Student: An arginine sits in a loop of our target, a Methanomicrobiales protein of the alkyl hydroperoxide reductase/thiol specific antioxidant/Mal allergen family, facing a 121-residue nanobody.

The target is: MEQQQLIRTGDPARNFELKDQNDSTFDLFEQSGKKVLLSFHPLAWTPYCSAQMKSLEENRDILASLGTMAVGLSVDTVPCKKAWAENLGITHTPLLCDFWPHGHVAMTYGIFRDANGFSERANIIIDENRKVTFVKIYPLHSVPDIQEIITFLQHPTNLRAS

The starting nanobody is: EVQLVESGGGVVQPGGSLRLSCAASGFTISDYDSYWYRQAAGIERELIASIQIDGYKGYVKSVKGRFTISRDNSENTMYLQMNSLRAEDTGLYYCATFRKGRNGEGNEIHWGQGTLVTVSS

Co-folded model of the target and the binder:
Amino acid sequence: MEQQQLIRTGDPARNFELKDQNDSTFDLFEQSGKKVLLSFHPLAWTPYCSAQMKSLEENRDILASLGTMAVGLSVDTVPCKKAWAENLGITHTPLLCDFWPHGHVAMTYGIFRDANGFSERANIIIDENRKVTFVKIYPLHSVPDIQEIITFLQHPTNLRAS
Amino acid sequence: EVQLVESGGGVVQPGGSLRLSCAASGFTISDYDSYWYRQAAGIERELIASIQIDGYKGYVKSVKGRFTISRDNSENTMYLQMNSLRAEDTGLYYCATFRKGRNGEGNEIHWGQGTLVTVSS
């Protein structure tokens, strides 16, 4: 099996289909007319991951006003993510379950940690044309600042410096 | 020499069908992720369908159920079967192939020249 390389800004997004915490199907390419923030995290039920996912939910209205849908991704199962979403009070943000094949989506995006069995902490933005426009990997013991994402969405040419 | 050449465009009535071809030369198409894009006048090129190296297919919502992407490795050719065509499907259709670079190598992207599809009554 070939090692997946990190997806890069400018690359075409790779399609995937995953279940969210409510067993509803999410298909990336079917999100017509929207940017999608793929917010990967190592595991459910940990403090940094909880803060990361809560930040998506709390900022969902401003993200939507910028044409953006945020989803969380980790290798946890649907029942695990359902209980976790209820605990955190997350009612709108899909928490996608990359459990089987284990971490397949993270591997496709080049951010799966073989030694640990979970993904990097990462934010990846896919534009309306299914092109990757933002990629950032964060320290595992940090919470990504959602304002960074909001600022990028307000000024998307920052990565396309012409 | 590396080339992608699209063919099969034309004029068709609403509800009609067309099959586009994207023939590759100078490289093996099955080593790449492959894409169809379309471009209406005055609009940026939009991705509409993909077929990954492993055969996994993806479609945007506006074409899902009407268009089918496929690949014939023996002909080194990718296809787009377009059914139930609508006026808004009018545009230039481009194929593209993509492969990520390894070990610091740059990405490989190939584009075709485009083939025109016009859907009009």

How do they meet?

Tutor: That arginine, target Arg14, forms a salt bridge with binder Asp33 in CDR1. CDR2 meets target Asn15 and Phe29, CDR3 meets target Gln5, Asp11 and Pro12, and the framework contributes too. All structures and outcomes here are computed predictions, with nothing measured. Numbering runs sequentially along each chain, without an antibody scheme, and residues are the binder's unless assigned to the target.

Student: What does p.Ile53Thr + p.Ile109Phe do?

Tutor: Neither Ile53 in CDR2 nor Ile109 in CDR3 has a steady partner. The mutant far outperforms the start in silico and becomes the best design so far. Thr53 grazes target Arg14, while Phe109 rests against target Pro12. Aromatic rings pack well against proline, which may explain the gain, but the two substitutions are not separated.

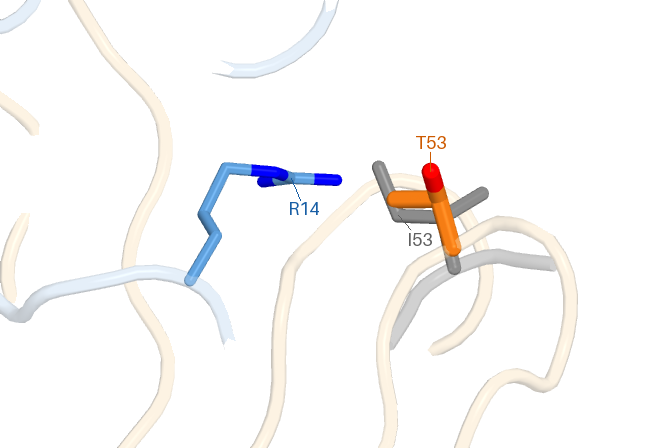
The p.Ile53Thr site beside target Arg14, with the old side chain gray, the new one orange and the target blue. Here and below, any dashes link polar atoms that lie close in one sampled model; a bond that most other predictions lack is treated as absent in the text.

Student: And p.Asp33Lys + p.Tyr56Phe + p.Gly58Phe on that background?

Tutor: Asp33 pairs with target Arg14. In CDR2, Tyr56 lies against target Asn15 and Phe16 and hydrogen-bonds to the target's Glu17 backbone, while Gly58 brushes target Asn15 and Phe29. This combination is computed to be strongly unfavorable. No reliable pose emerges, so charge repulsion at 33 and crowding at 58 are only plausible explanations.

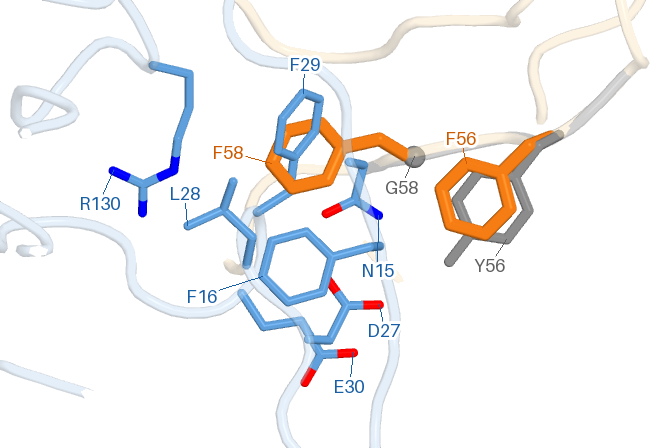
Substitutions p.Tyr56Phe + p.Gly58Phe, laid onto the earlier pose near target Asn15, Phe16 and Phe29.

Student: How about p.Ser50Gly + p.Arg102Pro?

Tutor: Ser50 in CDR2 sits against target Phe29, and Arg102 in CDR3 just reaches target Gln5. The pair is computed to be neutral and is not kept. Gly50 retains little contact with that phenylalanine, Pro102 still skims the glutamine, and the Gly104 backbone gains a hydrogen bond to target Gln5.

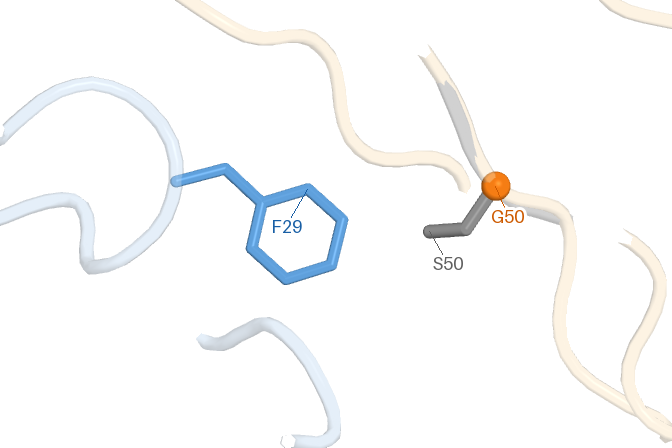
Substitution p.Ser50Gly beside target Phe29.

Student: What happens with p.Asp33Tyr?

Tutor: This replaces the salt-bridge partner of target Arg14. The mutant underperforms by a wide margin in silico and cannot be placed with confidence. With only one substitution, the loss belongs to position 33, probably because tyrosine removes the negative charge, adds bulk, or both.

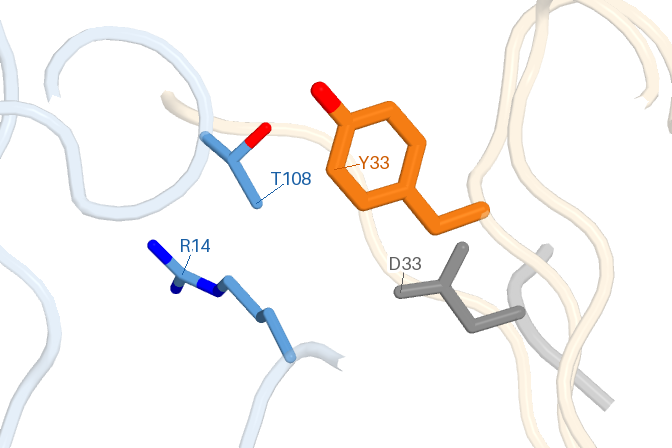
Substitution p.Asp33Tyr with target Arg14 and Thr108.

Student: And p.Ser50Gly by itself?

Tutor: Ser50 leans on target Phe29. Removing its side chain makes no appreciable difference in silico, so serine stays. Glycine hardly reaches the ring, suggesting that the serine's packing contributes little.

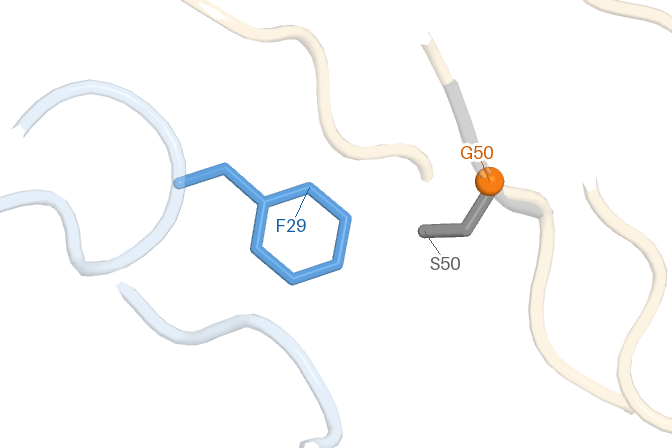
The p.Ser50Gly site and target Phe29.

Student: What about p.Gln52Ser + p.Gly58Asn + p.Lys100Trp?

Tutor: Gln52 in CDR2 rests on target Arg14 and hydrogen-bonds to the target's Asn15 backbone. Gly58 skims target Asn15 and Phe29, while Lys100 in CDR3 bonds to the target's Gln5 backbone and contacts target Ile7. Together the substitutions are computed to be highly unfavorable, leaving no trustworthy pose. Lost hydrogen bonds or added bulk could be responsible, but no one substitution can be blamed.

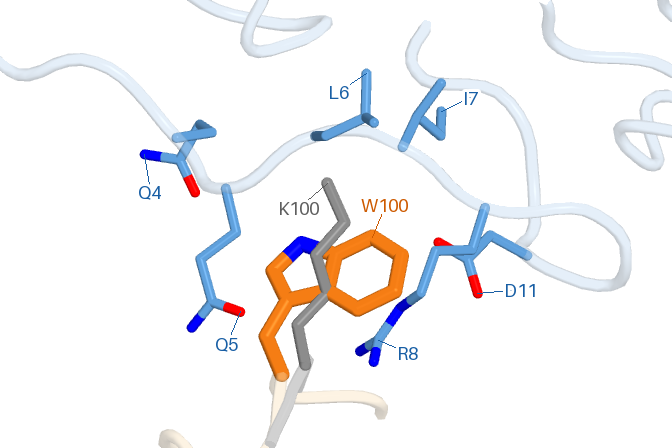
Substitution p.Lys100Trp, laid onto the earlier pose near target Gln5, Ile7 and Arg8.

Student: How does p.Arg102Pro fare alone?

Tutor: Arg102 has only a glancing contact with target Gln5. In silico the mutant is level with the best design so far, so arginine remains. Pro102 has no lasting partner, although the Gly104 backbone gains hydrogen bonds to target Gln5 and Arg8. Extra hydrogen bonds need not strengthen predicted binding.

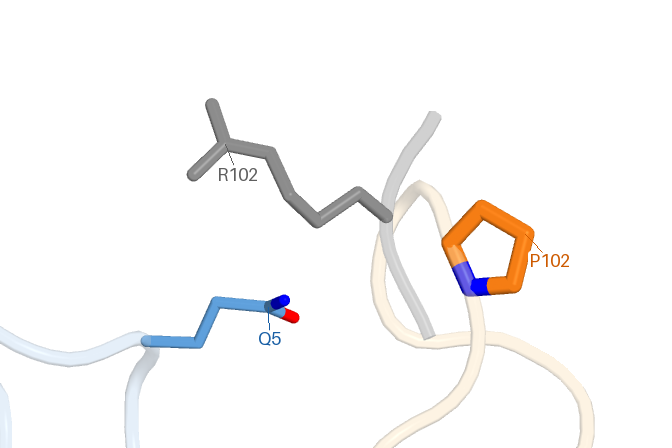
Substitution p.Arg102Pro near target Gln5.

Student: And p.Tyr56Arg?

Tutor: Tyr56 contacts the target's Asn15, Phe16 and Glu17 backbone. The swap is computed to be neutral and is set aside. Arg56 lies against target His104 instead, so either the new contact compensates or the old ones matter little.

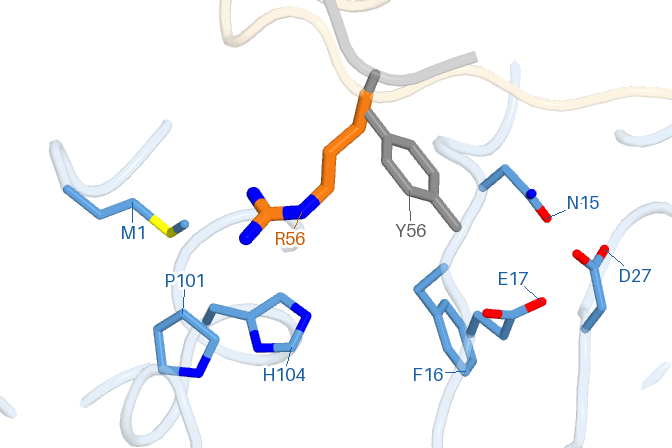
Substitution p.Tyr56Arg among target Asn15, Phe16, Glu17 and His104.

Student: What comes of p.Asp54Thr + p.Tyr56Ile + p.Asn107Asp?

Tutor: Asp54 in CDR2 has no steady contact, Tyr56 has those just described, and Asn107 in CDR3 hydrogen-bonds to target Arg8 and Asp11. This mutant outperforms the best design so far in silico, and all three substitutions carry forward. Asp107 forms a salt bridge with target Arg8, though near the like-charged target Asp11. Thr54 grazes target Gln4, and Ile56 grazes target Asn15, to which Lys57 gains a backbone hydrogen bond. Lys100 loses its bond to target Gln5 and sits near the positive target Arg8. The new salt bridge may outweigh these costs, but its effect is not isolated.

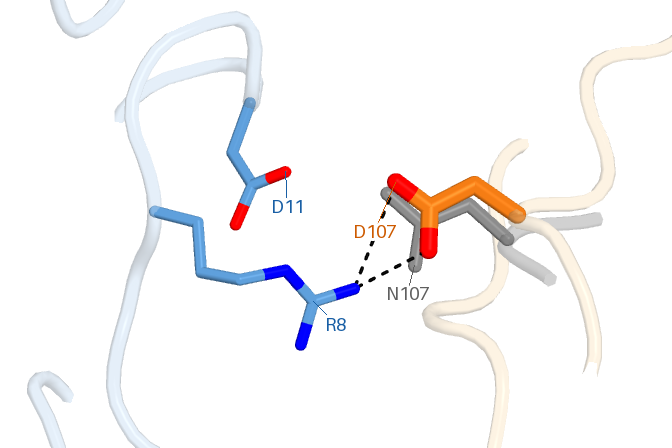
Substitution p.Asn107Asp with target Arg8 and Asp11.

Student: From there, what does p.Asp33Thr + p.Gly58His do?

Tutor: Asp33 still pairs with target Arg14, and Gly58 lightly touches target Asn15 and Phe29. The mutant underperforms severely in silico, with no dependable pose. Threonine cannot supply the charge, and histidine may not fit where glycine does.

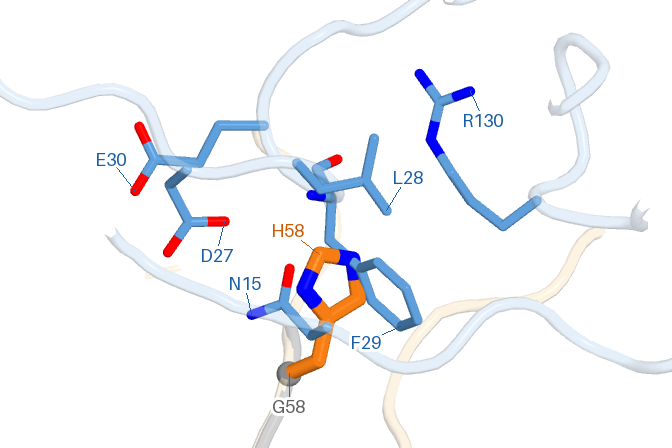
Substitution p.Gly58His, laid onto the earlier pose near target Asn15 and Phe29.

Student: What does p.Arg102Pro do on the current background?

Tutor: Arg102 again just brushes target Gln5. Here the substitution is computed to be favorable, and it joins the best design so far. Pro102 keeps that faint contact, and the Gly104 backbone gains a hydrogen bond to target Arg8. That bond also appears in the earlier, neutral mutant, so it cannot be the whole explanation. Perhaps proline steadies a loop shape that helps only alongside the intervening substitutions, such as p.Asn107Asp.

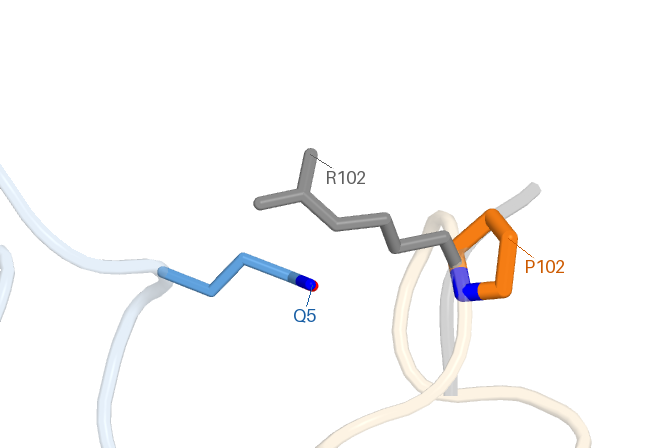
The p.Arg102Pro site beside target Gln5.

Student: How about p.Ser50Asn + p.Asp107Ile?

Tutor: Ser50 now scarcely reaches target Phe29, while Asp107 pairs with target Arg8. The computed result is strongly unfavorable. Asn50 settles against the phenylalanine, but Ile107 finds no steady partner. Losing the salt bridge is a likely cause, though the larger residue at 50 may contribute.

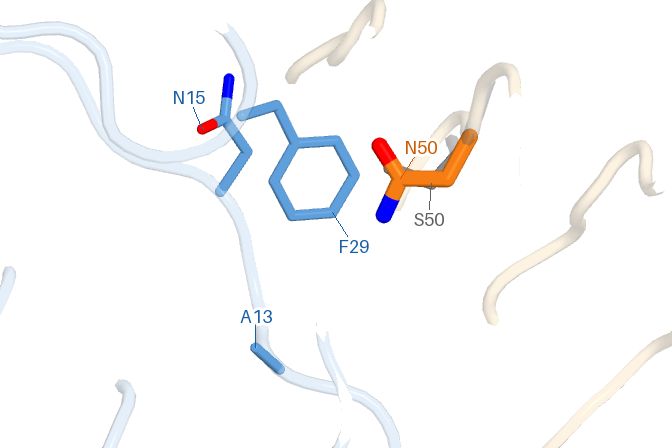
Substitution p.Ser50Asn with target Ala13, Asn15 and Phe29.

Student: And p.Gly58Ile?

Tutor: Gly58 makes only light contact with target Asn15 and Phe29. This single substitution greatly underperforms in silico, and no credible pose results. Glycine probably permits a close approach or a backbone shape that isoleucine cannot. That also fits the mutants carrying phenylalanine, asparagine or histidine here.

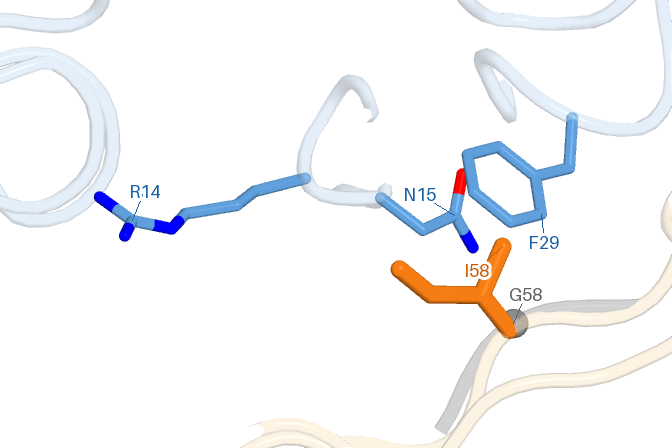
Substitution p.Gly58Ile, laid onto the earlier pose near target Arg14, Asn15 and Phe29.

Student: What about its neighbor, with p.Tyr59His?

Tutor: Tyr59 skims target Phe29 and Glu30. The mutant roughly ties in silico and is not adopted. His59 keeps both light contacts, suggesting that either ring serves. The bond from Gly104 to target Arg8 disappears without evident cost.

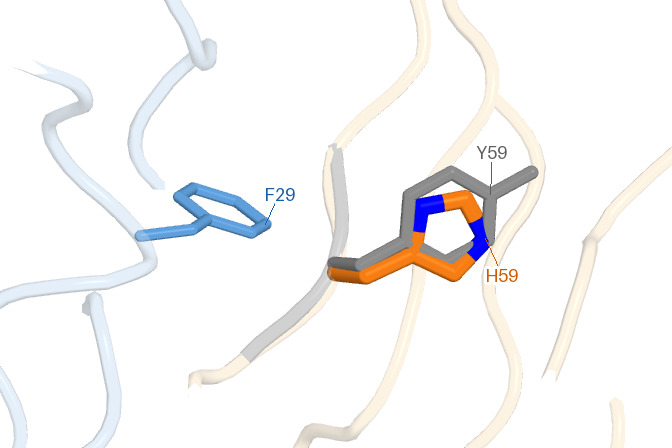
Substitution p.Tyr59His beside target Phe29.

Student: How does p.Ser50Met + p.Pro102Thr + p.Asp107Met fare?

Tutor: Ser50 grazes target Phe29, Pro102 grazes target Gln5, and Asp107 bridges to target Arg8. The trio is computed to be very unfavorable. Met50 and Met107 lie against target Phe29 and Arg8, respectively, while Thr102 has no stable contact. Target Gln5 regains its hydrogen bond with Lys100 but loses one with Gly101. Packing may be a poor replacement for charge pairing at 107, although the other substitutions cloud that reading.

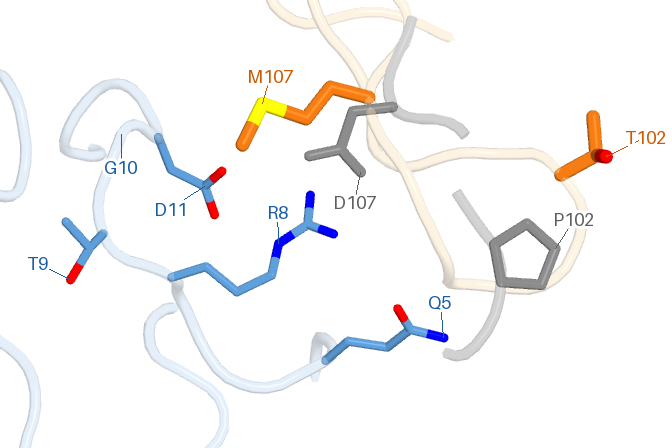
Substitutions p.Pro102Thr + p.Asp107Met near target Gln5, Arg8 and Asp11.

Student: And p.Asp33Tyr + p.Lys100Pro + p.Asp107Asn?

Tutor: In this background Asp33 only brushes target Arg14. Lys100 rests on target Gln5, hydrogen-bonds to the target's Leu6 backbone and forms a salt bridge with target Asp11, while Asp107 pairs with target Arg8. The mutant underperforms heavily in silico and has no reliable pose. Tyr33 alone is damaging in an earlier background, and removing both CDR3 charges plausibly adds to the harm.

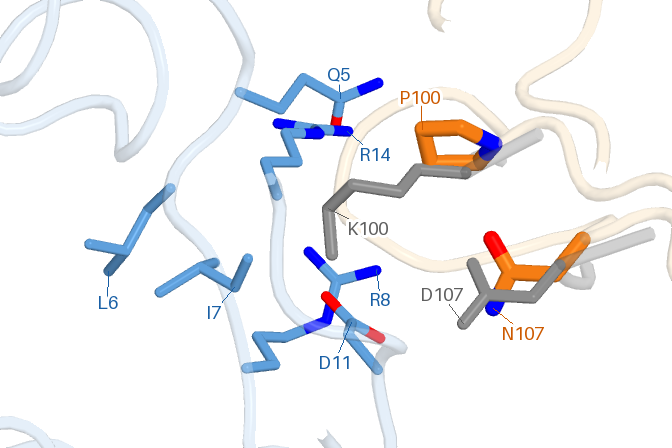
Substitutions p.Lys100Pro + p.Asp107Asn, laid onto the earlier pose near target Gln5, Leu6, Arg8 and Asp11.

Student: What does p.Gly104His do?

Tutor: Gly104 in CDR3 hydrogen-bonds through its backbone to target Arg8. Histidine is computed to be unfavorable. It keeps that bond and adds packing and another hydrogen bond with the same arginine, while target Gln5 trades its bond with Gly101 for one with Lys100. These contacts do not readily explain the decline.

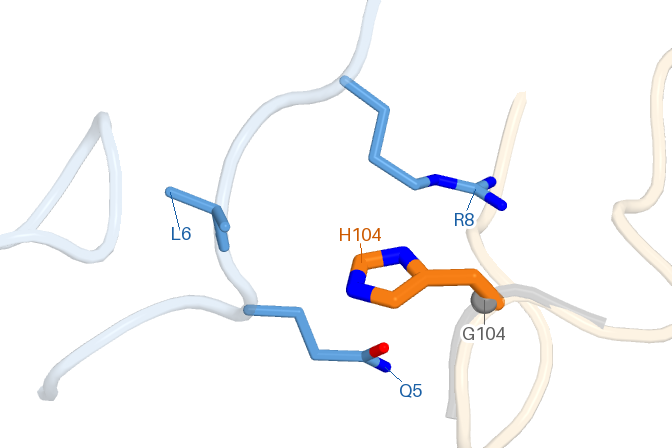
Substitution p.Gly104His with target Gln5, Leu6 and Arg8.

Student: And p.Gly104Pro?

Tutor: Gly104 starts with the same backbone bond to target Arg8. The computed outcome is essentially unchanged, so glycine stays. Proline, which lacks a backbone amide hydrogen, rests against that arginine instead, and Gly101 shifts its backbone bond from target Gln5 to target Arg8. The exchanges may roughly cancel.

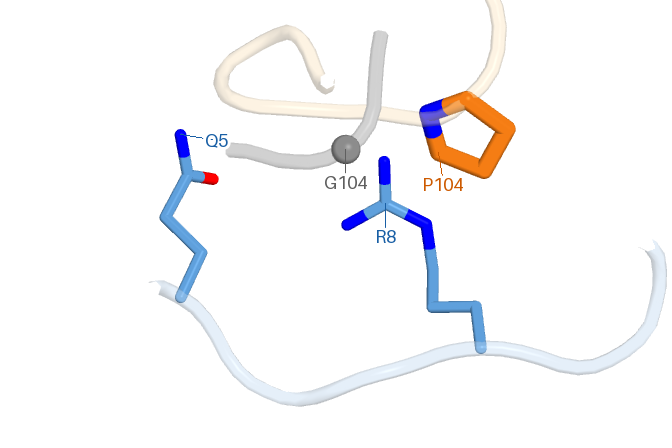
Substitution p.Gly104Pro with target Gln5 and Arg8.

Student: Which design is best overall?

Tutor: The one carrying p.Ile53Thr + p.Asp54Thr + p.Tyr56Ile + p.Arg102Pro + p.Asn107Asp + p.Ile109Phe. It far outperforms the start in silico, and its interface is predicted with confidence.

Its sequence is: EVQLVESGGGVVQPGGSLRLSCAASGFTISDYDSYWYRQAAGIERELIASIQTTGIKGYVKSVKGRFTISRDNSENTMYLQMNSLRAEDTGLYYCATFRKGPNGEGDEFHWGQGTLVTVSS

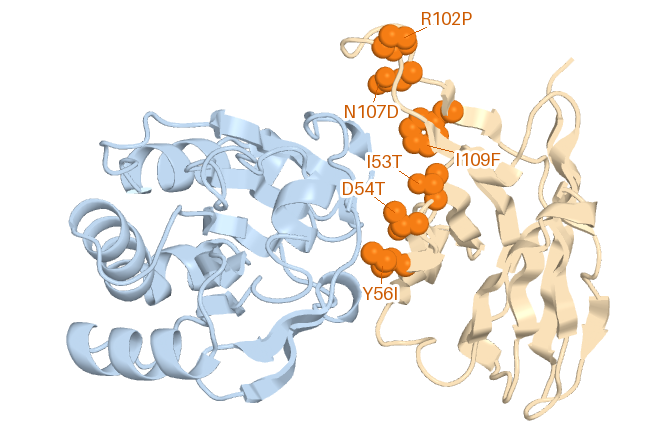
The whole final complex, with the target pale blue, the binder pale orange and side chains differing from the start as orange spheres.

Student: So what does this target want from a binder?

Tutor: The predictions favor aromatic side chains around target Pro12, supplied by Tyr35, Phe98 and Phe109, and complementary charges in CDR3, with Asp107 facing target Arg8 and Lys100 facing target Asp11. Proline at 102 helps in that setting. Gln52 and Lys57 hydrogen-bond to target Asn15. In the framework, Leu47 covers target Phe29, Arg45 and Leu47 make backbone bonds to target Asn129, and Lys64 pairs with target Glu17, Asp27 and Glu30, although no mutant tests those framework positions.

The predictions also favor keeping aspartate at 33 and glycine at 58, however faint their final contacts look. Positions 56 and 59 tolerate some variety, while 50 is safest as serine or glycine and 104 as glycine or proline. They argue against tyrosine at 33, bulk at 58, histidine at 104 and, less certainly, hydrophobic replacements for the acid at 107.